Target, PTS sugar transporter subunit IIB: MKILLCCAAGMSTSLLVRKLQSLVSKEKKGYVIQAMDQDSAEVHLKNFDVVLIGPQIRYTLPRLKKIGESYEIPVEVINPTDYGRNNVEAILAFAEQLFSKKQEKLD

Starting nanobody (VHH): EVQLVESGGGLVQAGGSLRLSCAASGFDVSDNLMGWYRQAPGKQRVVVASIINQGFPIYSNSVKGRFTISRDNAKNTVYLQMNSLKPEDTAVYYCAKNDVFIISSSDADADYWGQGTQVTVSS

Predicted complex (target, then binder):
């Protein structure tokens, strides 16, 4: 599973990304996690399986979700509490839930 | 001390190839978001390619399929293989290190830069 994290630039986002990558590596899930700003995410969204939007830029959801629909890629905003507390287990579980719903639709 | 030294630029005919190198010191390229950027005459510096640990390379649309970013962790070096070069690829190419681990369409998040290497593609 390839996860795109669309977020605003900042130190807290950098820490979240590193923790999430560490969790995926430690659990040996073989997932890819890459973070981008909204302009880069718009261009590269098609290369991912799931898109998570940081709550600080949730206003981008309508635009990015429309693009994701054309590629059958789920796009959703991360729970602000989980994001703010770096609850990477919950964020990863959210991504897995979105991916699982995509697979159900394809069946 | 963080240092980035680019090399491998030059003059080449359209359709030709060049390989740029970025020798890094003061940090490990394997643990960082590394990127190649370019600045054409009279234009803003823009991202060309990015590579991060545990990820896959990301390319701008203008170079996808022609350019390949890679790294050699043992040499602490990042490369840009540029094939099928076009006159519009003419620019100064910069290697950069990004401390915020966010791939951006601009250079706003890059913290350390090399001196740049000139690439000129003649028609």
């Amino acid at each position: 599973m390839k996860i795109l994290l669309c977020c605003a630039a900042g130190m807290s986002t950098s820490l979240l990304v590193r923790k999430l990558q560490s969790l995926v590596s430690k659990e040996k899930k073989g997932y890819v996690i890459q973070a981008m700003d909204q302009d880069s995410a718009e261009v590269h969204l098609k290369n991912f399986d799931v898109v998570l939007i940081g709550p600080q830029i949730r206003y981008t959801l309508p635009r990015l979700k429309k693009i994701g629909e054309s590629y059958e890629i789920p796009v959703e905003v991360i729970n602000p509490t989980d994001y703010g507390r770096n609850n990477v287990e919950a964020i990863l579980a959210f991504a897995e839930q979105l991916f699982s719903k995509k697979q159900e639709k394809l069946d | 001390e963080v240092q980035l030294v680019e090399s491998g630029g030059g003059l080449v005919q359209a359709g030709g190839s060049l390989r740029l190198s970025c020798a890094a010191s003061g940090f490990d390229v394997s643990d960082n978001l590394m990127g190649w950027y370019r600045q054409a005459p009279g234009k803003q510096r823009v991202v060309v390619a990015s590579i991060i640990n545990q990820g896959f390379p990301i390319y701008s649309n203008s170079v996808k399929g022609r350019f390949t970013i890679s790294r050699d962790n043992a040499k602490n070096t990042v490369y840009l293989q540029m094939n099928s070069l076009k006159p519009e690829d003419t620019a100064v190419y910069y290697c950069a290190k990004n401390d915020v681990f966010i791939i951006s369409s601009s250079d706003a998040d890059a913290d350390y830069w090399g001196q740049g290497t000139q690439v000129t593609v003649s028609s």

The site centres on a target strand, Val32 to Met36, and nearby helices and loops. The binder's CDR2 lays Ile52, Phe56 and Ile58 against a surface that includes target Val32, Gln34, His44 and Phe48. In CDR3, Ile102 nestles near target Ala9 and Thr13, while Ile103 pairs its backbone with target Ala35 and Asp37. Numbering is sequential along each chain.

Every structure and effect here is computed, with nothing measured in a laboratory. Each variant is built on and compared with the reference, the best design so far.

## Variant 1

What happens with histidine in place of Gln54 in CDR2 and glutamate in place of Ile102 in CDR3?

Prediction: Binding is reduced. No reliable pose emerges. Gln54 only grazes the target, whereas Ile102 sits among target Cys7, Ala9, Thr13, Ala35 and Met36. A charge in that largely nonpolar patch is probably costly, though the swaps are not tested separately.

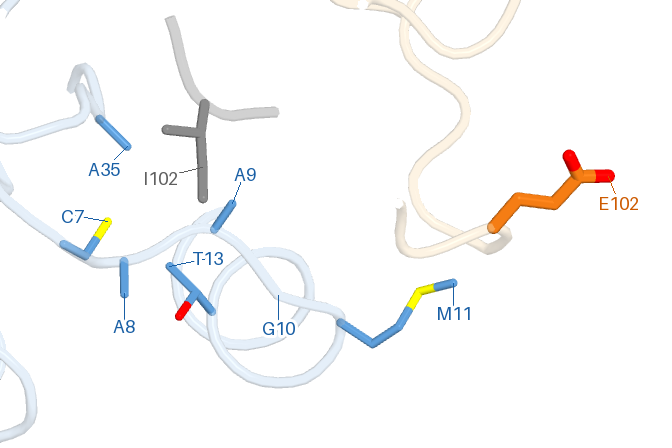
Glutamate in place of Ile102, overlaid on the reference pose near target Cys7, Ala9 and Thr13, with the old side chain gray, the new orange and target residues blue. The close-ups each come from a single predicted structure, whose polar contacts are dashed; the text counts only contacts that most of the models share.

## Variant 2

How does the binder fare with glutamate in place of Gly55 in CDR2 and tyrosine in place of Ile103 in CDR3?

Prediction: The effect is negative, and the binder cannot be placed confidently. In the reference, Gly55 skims target Val32 and Gln34, and Ile103 rests on target Met36 while pairing backbones. Either larger side chain might crowd the strand.

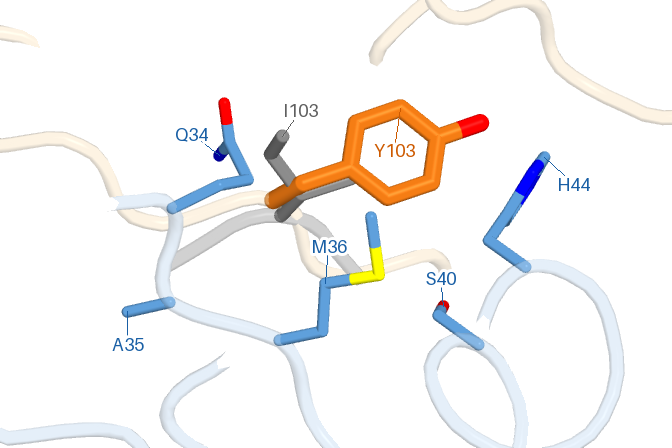
Tyrosine in place of Ile103, with target Ala35, Met36 and His44.

## Variant 3

What does asparagine in place of Ile52 do in CDR2?

Prediction: Binding is greatly improved. Isoleucine simply leans on target Gln34, but asparagine hydrogen bonds to it and to the backbone of target Ile33. A small amide seems well matched to the strand's exposed polar groups.

Nearby, binder Asn53 gains a hydrogen bond to target Gln21, and binder Gln54 settles against that residue and bonds to the target's Tyr31 backbone. These gains apparently outweigh binder Phe56's lost contacts with target Gln34 and Asn47. The design with Asn52 becomes the reference.

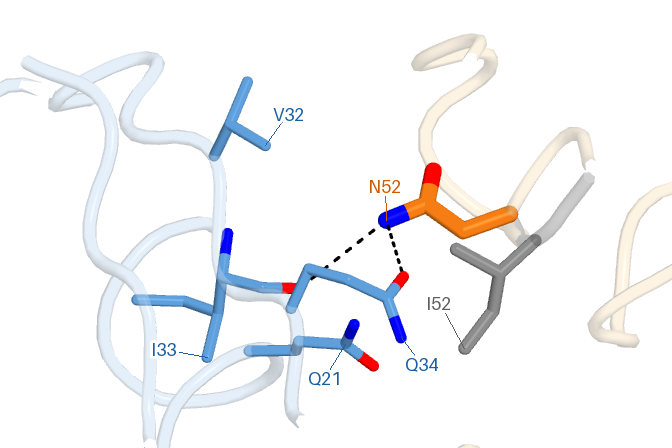
Asparagine in place of Ile52, with target Ile33 and Gln34.

## Variant 4

What follows from leucine in place of Ile58 in CDR2 and alanine in place of Asp99 in CDR3?

Prediction: The effect is strongly negative, with no dependable pose. In the reference, Ile58 lies against target Met36, His44 and Phe48, while Asp99 hardly reaches target Ser14 and Arg18. Losing a negative charge near that arginine may matter, but the contacts do not identify the culprit.

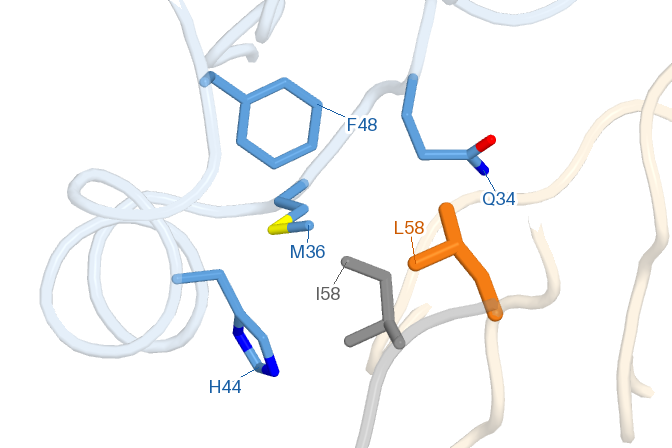
Leucine in place of Ile58, with target Met36, His44 and Phe48.

## Variant 5

What if CDR2 carries glycine in place of Phe56?

Prediction: Binding is sharply reduced, and the pose becomes uncertain. The phenyl ring covers target Lys2, Val32 and Phe48. Glycine removes that cover and probably loosens the loop as well.

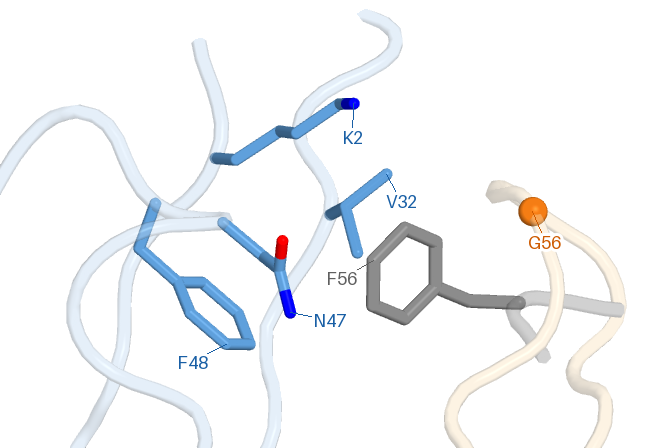
Glycine in place of Phe56, with target Lys2, Val32 and Phe48.

## Variant 6

What comes of threonine in place of Leu33 in CDR1 and histidine in place of Asn53 in CDR2?

Prediction: The pair has a large negative effect. His53 touches target Gln21 but lacks asparagine's hydrogen bond to it, and Thr33 loses leucine's faint contact with target Gln34. The missing bond is a plausible cause, although Leu33 could also support the binder's loops.

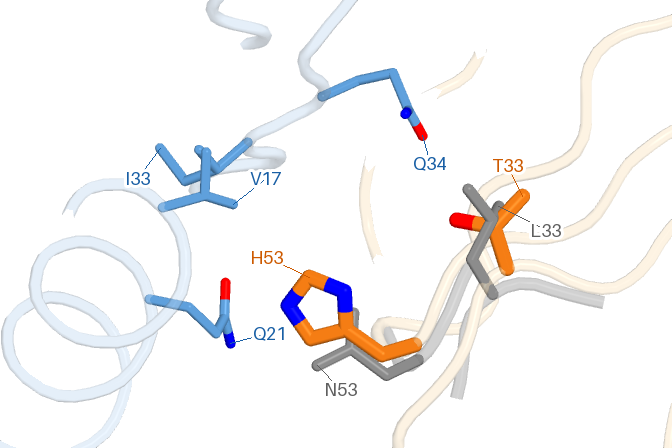
Histidine in place of Asn53 and threonine in place of Leu33, with target Gln21 and Gln34.

## Variant 7

How does threonine in place of both Phe56 in CDR2 and Ser105 in CDR3 affect the design?

Prediction: Reduced binding results. Thr56 keeps only target Val32 of the ring's three partners, and Thr105 loses serine's hydrogen bonds to target Asp37 and Ser40. Binder Asn52 also lets go of the target's Ile33 backbone. Both swaps may contribute.

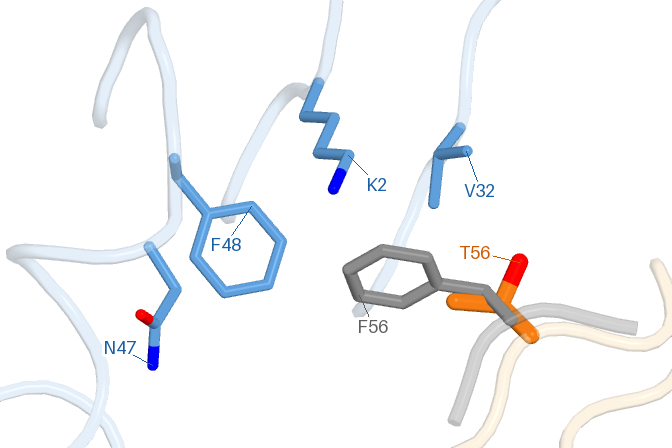
Threonine in place of Phe56, with target Lys2, Val32 and Phe48.

## Variant 8

What is the effect of valine in place of Asn52 in CDR2?

Prediction: It is strongly negative, leaving no trustworthy pose. Valine's side chain cannot make asparagine's hydrogen bonds to target Ile33 and Gln34. Since isoleucine also does worse here, polarity appears to matter more than smaller size alone.

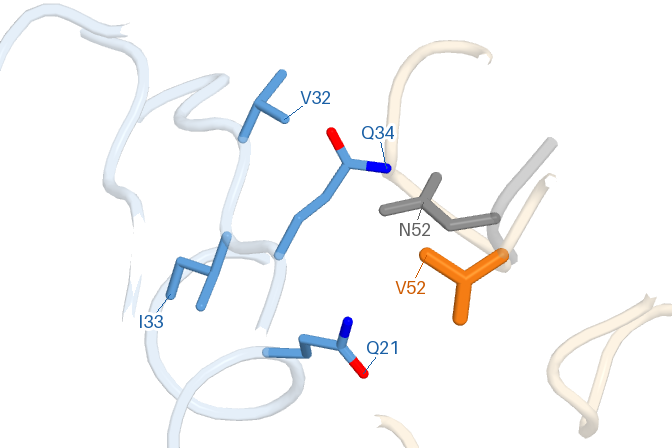
Valine in place of Asn52, with target Ile33 and Gln34.

## Variant 9

What about serine in place of Leu33 in CDR1 with tryptophan in place of Gln54 in CDR2?

Prediction: Binding is greatly reduced, and no pose is convincing. The reference's Gln54 hydrogen bonds to the target backbone at Tyr31 and Ile33, an arrangement a bulky indole probably disrupts. Binder Leu33 makes little contact, but its loss may also count.

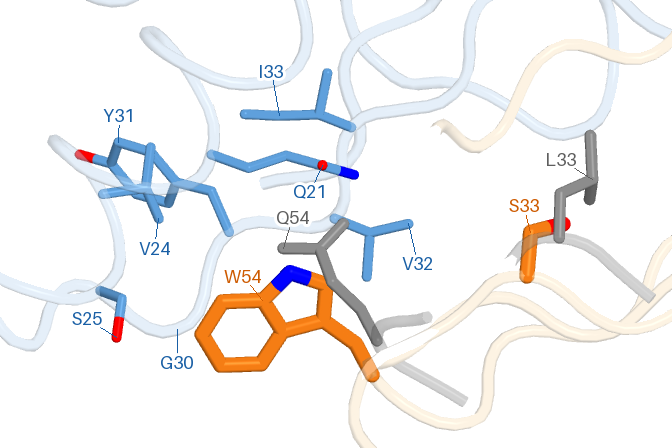
Tryptophan in place of Gln54 and serine in place of Leu33, with target Gln21, Tyr31 and Ile33.

## Variant 10

How does CDR3 respond to phenylalanine in place of Ile102 and leucine in place of Ile103?

Prediction: Binding is essentially unchanged. Phe102 keeps target Ala9, Ala35 and Met36, trading Thr13 for Ala8 and Asp37. Leu103 preserves the backbone pairing. This stretch seems to accept other hydrophobic shapes, but the reference retains both isoleucines.

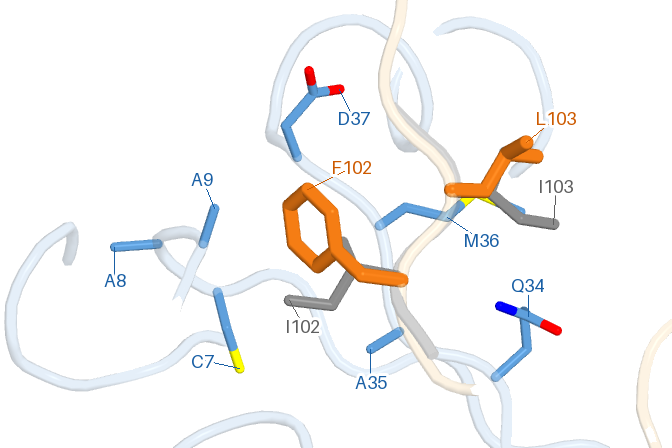
Phenylalanine in place of Ile102 and leucine in place of Ile103, with target Ala9, Ala35 and Met36.

## Variant 11

What does leucine in place of the binder's Gln54 do?

Prediction: The effect is negative. Leucine still lies against target Gln21 and Val32, but the hydrogen bonds to the target's Tyr31 and Ile33 backbone disappear. Gains elsewhere, including a bond from binder Asp99 to target Ser14, apparently cannot compensate.

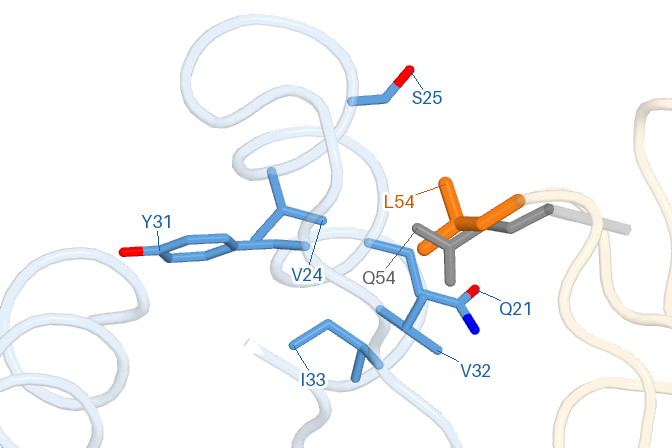
Leucine in place of Gln54, with target Gln21, Tyr31 and Ile33.

## Variant 12

What if leucine in place of Gln54 comes with arginine in place of Phe101 in CDR3?

Prediction: Binding is reduced. Arg101 keeps the backbone hydrogen bond to target Gln34 and adds a bond to target Gln21, but brings positive charge beside target Arg18. Leu54 makes only glancing contacts. Because leucine alone is already unfavorable, charge repulsion need not be the cause.

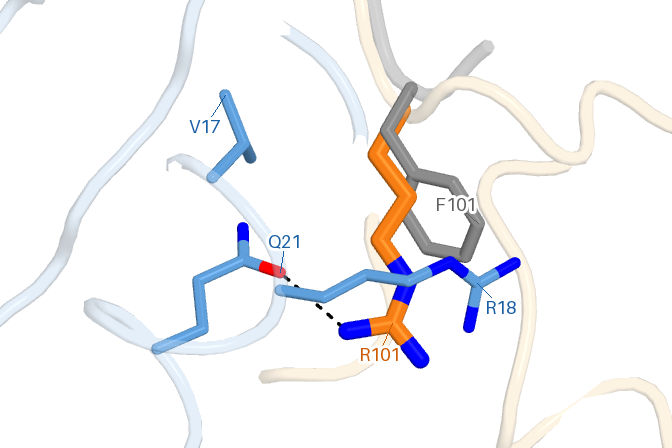
Arginine in place of Phe101, with target Val17, Arg18 and Gln21.

## Variant 13

How does glutamate in place of Ile58 in CDR2 fare?

Prediction: The effect is strongly negative. The binder adopts a different pose, in which Glu58 touches target Met11 and hydrogen bonds to target Ser14, Gln56 and Tyr83. A carboxylate probably suits the original patch of target Met36, His44 and Phe48 poorly, and new bonds elsewhere do not guarantee a better interface.

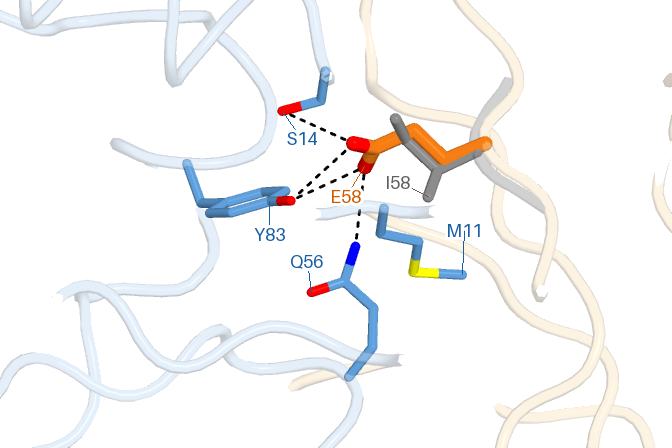
Glutamate in place of Ile58, with the reference binder overlaid on the variant's pose near target Met11, Ser14, Gln56 and Tyr83.

## Variant 14

What happens with lysine in place of Phe101 in CDR3?

Prediction: Binding stays about the same. Lysine adds contact with target Arg18 and retains the bond to target Gln34. That bond uses the binder's backbone, which may explain the tolerance for such different side chains. The swap is not kept.

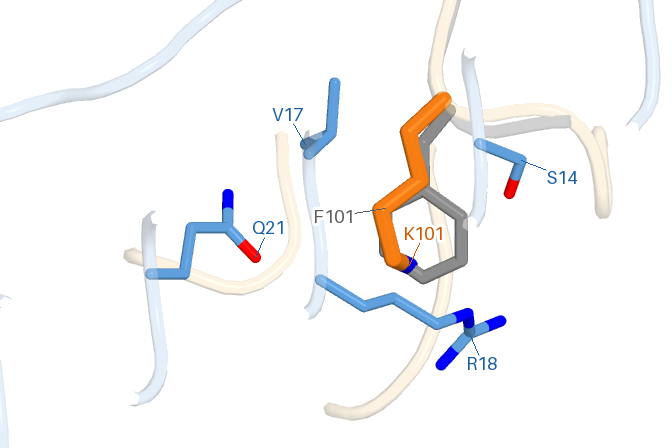
Lysine in place of Phe101, with target Ser14, Arg18 and Gln21.

## Variant 15

What results from leucine in place of Ile58 in CDR2 and asparagine in place of Phe101 in CDR3?

Prediction: Binding is improved, and both swaps enter the reference. Leu58 keeps target His44 and Phe48 while exchanging Met36 for Asn47. Asn101 holds the same backbone bond to target Gln34. These modest changes do not clearly explain the gain, and neither swap can be credited alone. Leucine's acceptability here does suggest that losing Asp99 hurts variant 4.

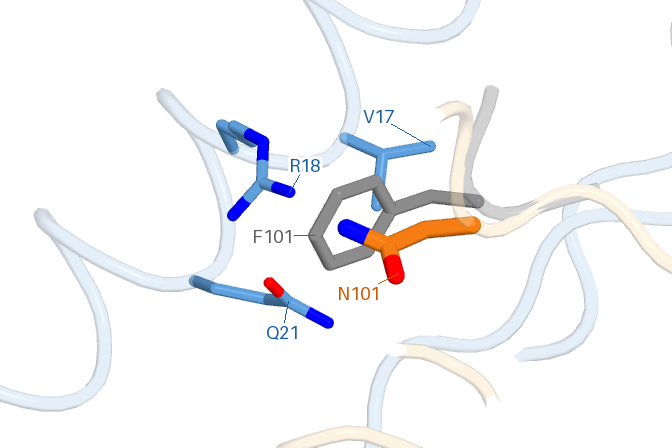
Asparagine in place of Phe101, with target Val17, Arg18 and Gln21.

## Variant 16

What does isoleucine in place of Gln54 do in CDR2?

Prediction: Binding is sharply reduced. Glutamine hydrogen bonds to target Gln21 and the backbone of target Tyr31 and Ile33, whereas isoleucine holds no lasting contact. As with leucine, a hydrocarbon seems unable to replace the amide.

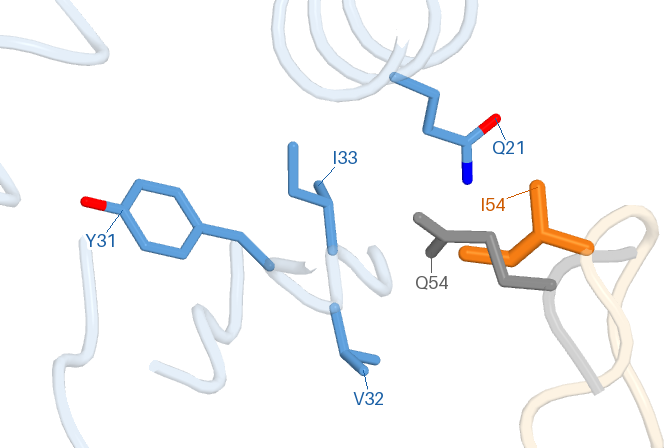
Isoleucine in place of Gln54, with target Gln21, Tyr31 and Ile33.

## Variant 17

What follows from glutamine in place of Leu58 in CDR2 and serine in place of Val100 in CDR3?

Prediction: The effect is negative. Gln58 touches target Met36, His44 and Phe48 and hydrogen bonds to the histidine, while Ser100 keeps valine's backbone bond to target Ser14. The contacts offer no clear explanation, though both swaps give up nonpolar surface. Neither is kept.

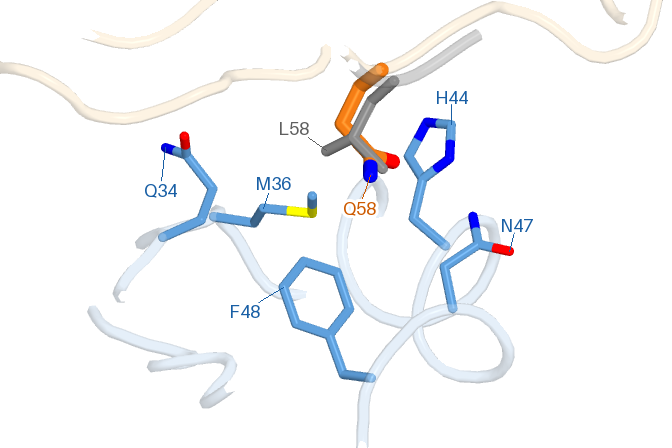
Glutamine in place of Leu58, with target Met36, His44 and Phe48.

## What the target wants

The best design overall is variant 15: EVQLVESGGGLVQAGGSLRLSCAASGFDVSDNLMGWYRQAPGKQRVVVASINNQGFPLYSNSVKGRFTISRDNAKNTVYLQMNSLKPEDTAVYYCAKNDVNIISSSDADADYWGQGTQVTVSS

It carries asparagine in place of Ile52, leucine in place of Ile58 and asparagine in place of Phe101. Predicted binding is greatly improved over the start, with moderate confidence in the modelled interface.

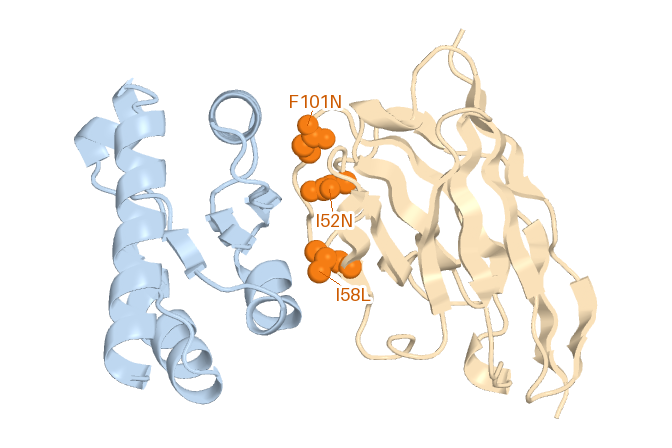
The final complex, with the target pale blue, the binder pale orange and side chains that differ from the start as orange spheres.

The predictions favor a CDR2 with a polar part and a nonpolar part. The amides of Asn52, Asn53 and Gln54 hydrogen bond to target Gln21, Gln34 and the backbone at Tyr31 and Ile33, with single swaps supporting positions 52 and 54. Beside them, aromatic Phe56 and an aliphatic residue at 58 cover the surface around target Phe48.

In CDR3, they favor hydrophobic side chains at 102 and 103, with backbone pairing to target Ala35 and Asp37. Binder Ser104 and Ser105 add hydrogen bonds to that aspartate. Position 101 is permissive, while binder Asp99 and Leu33 seem worth keeping, on evidence from paired swaps only.

The predictions argue against hydrophobic replacements at 52 or 54, shrinking Phe56, and negative charge at 58 or, less certainly, at 102.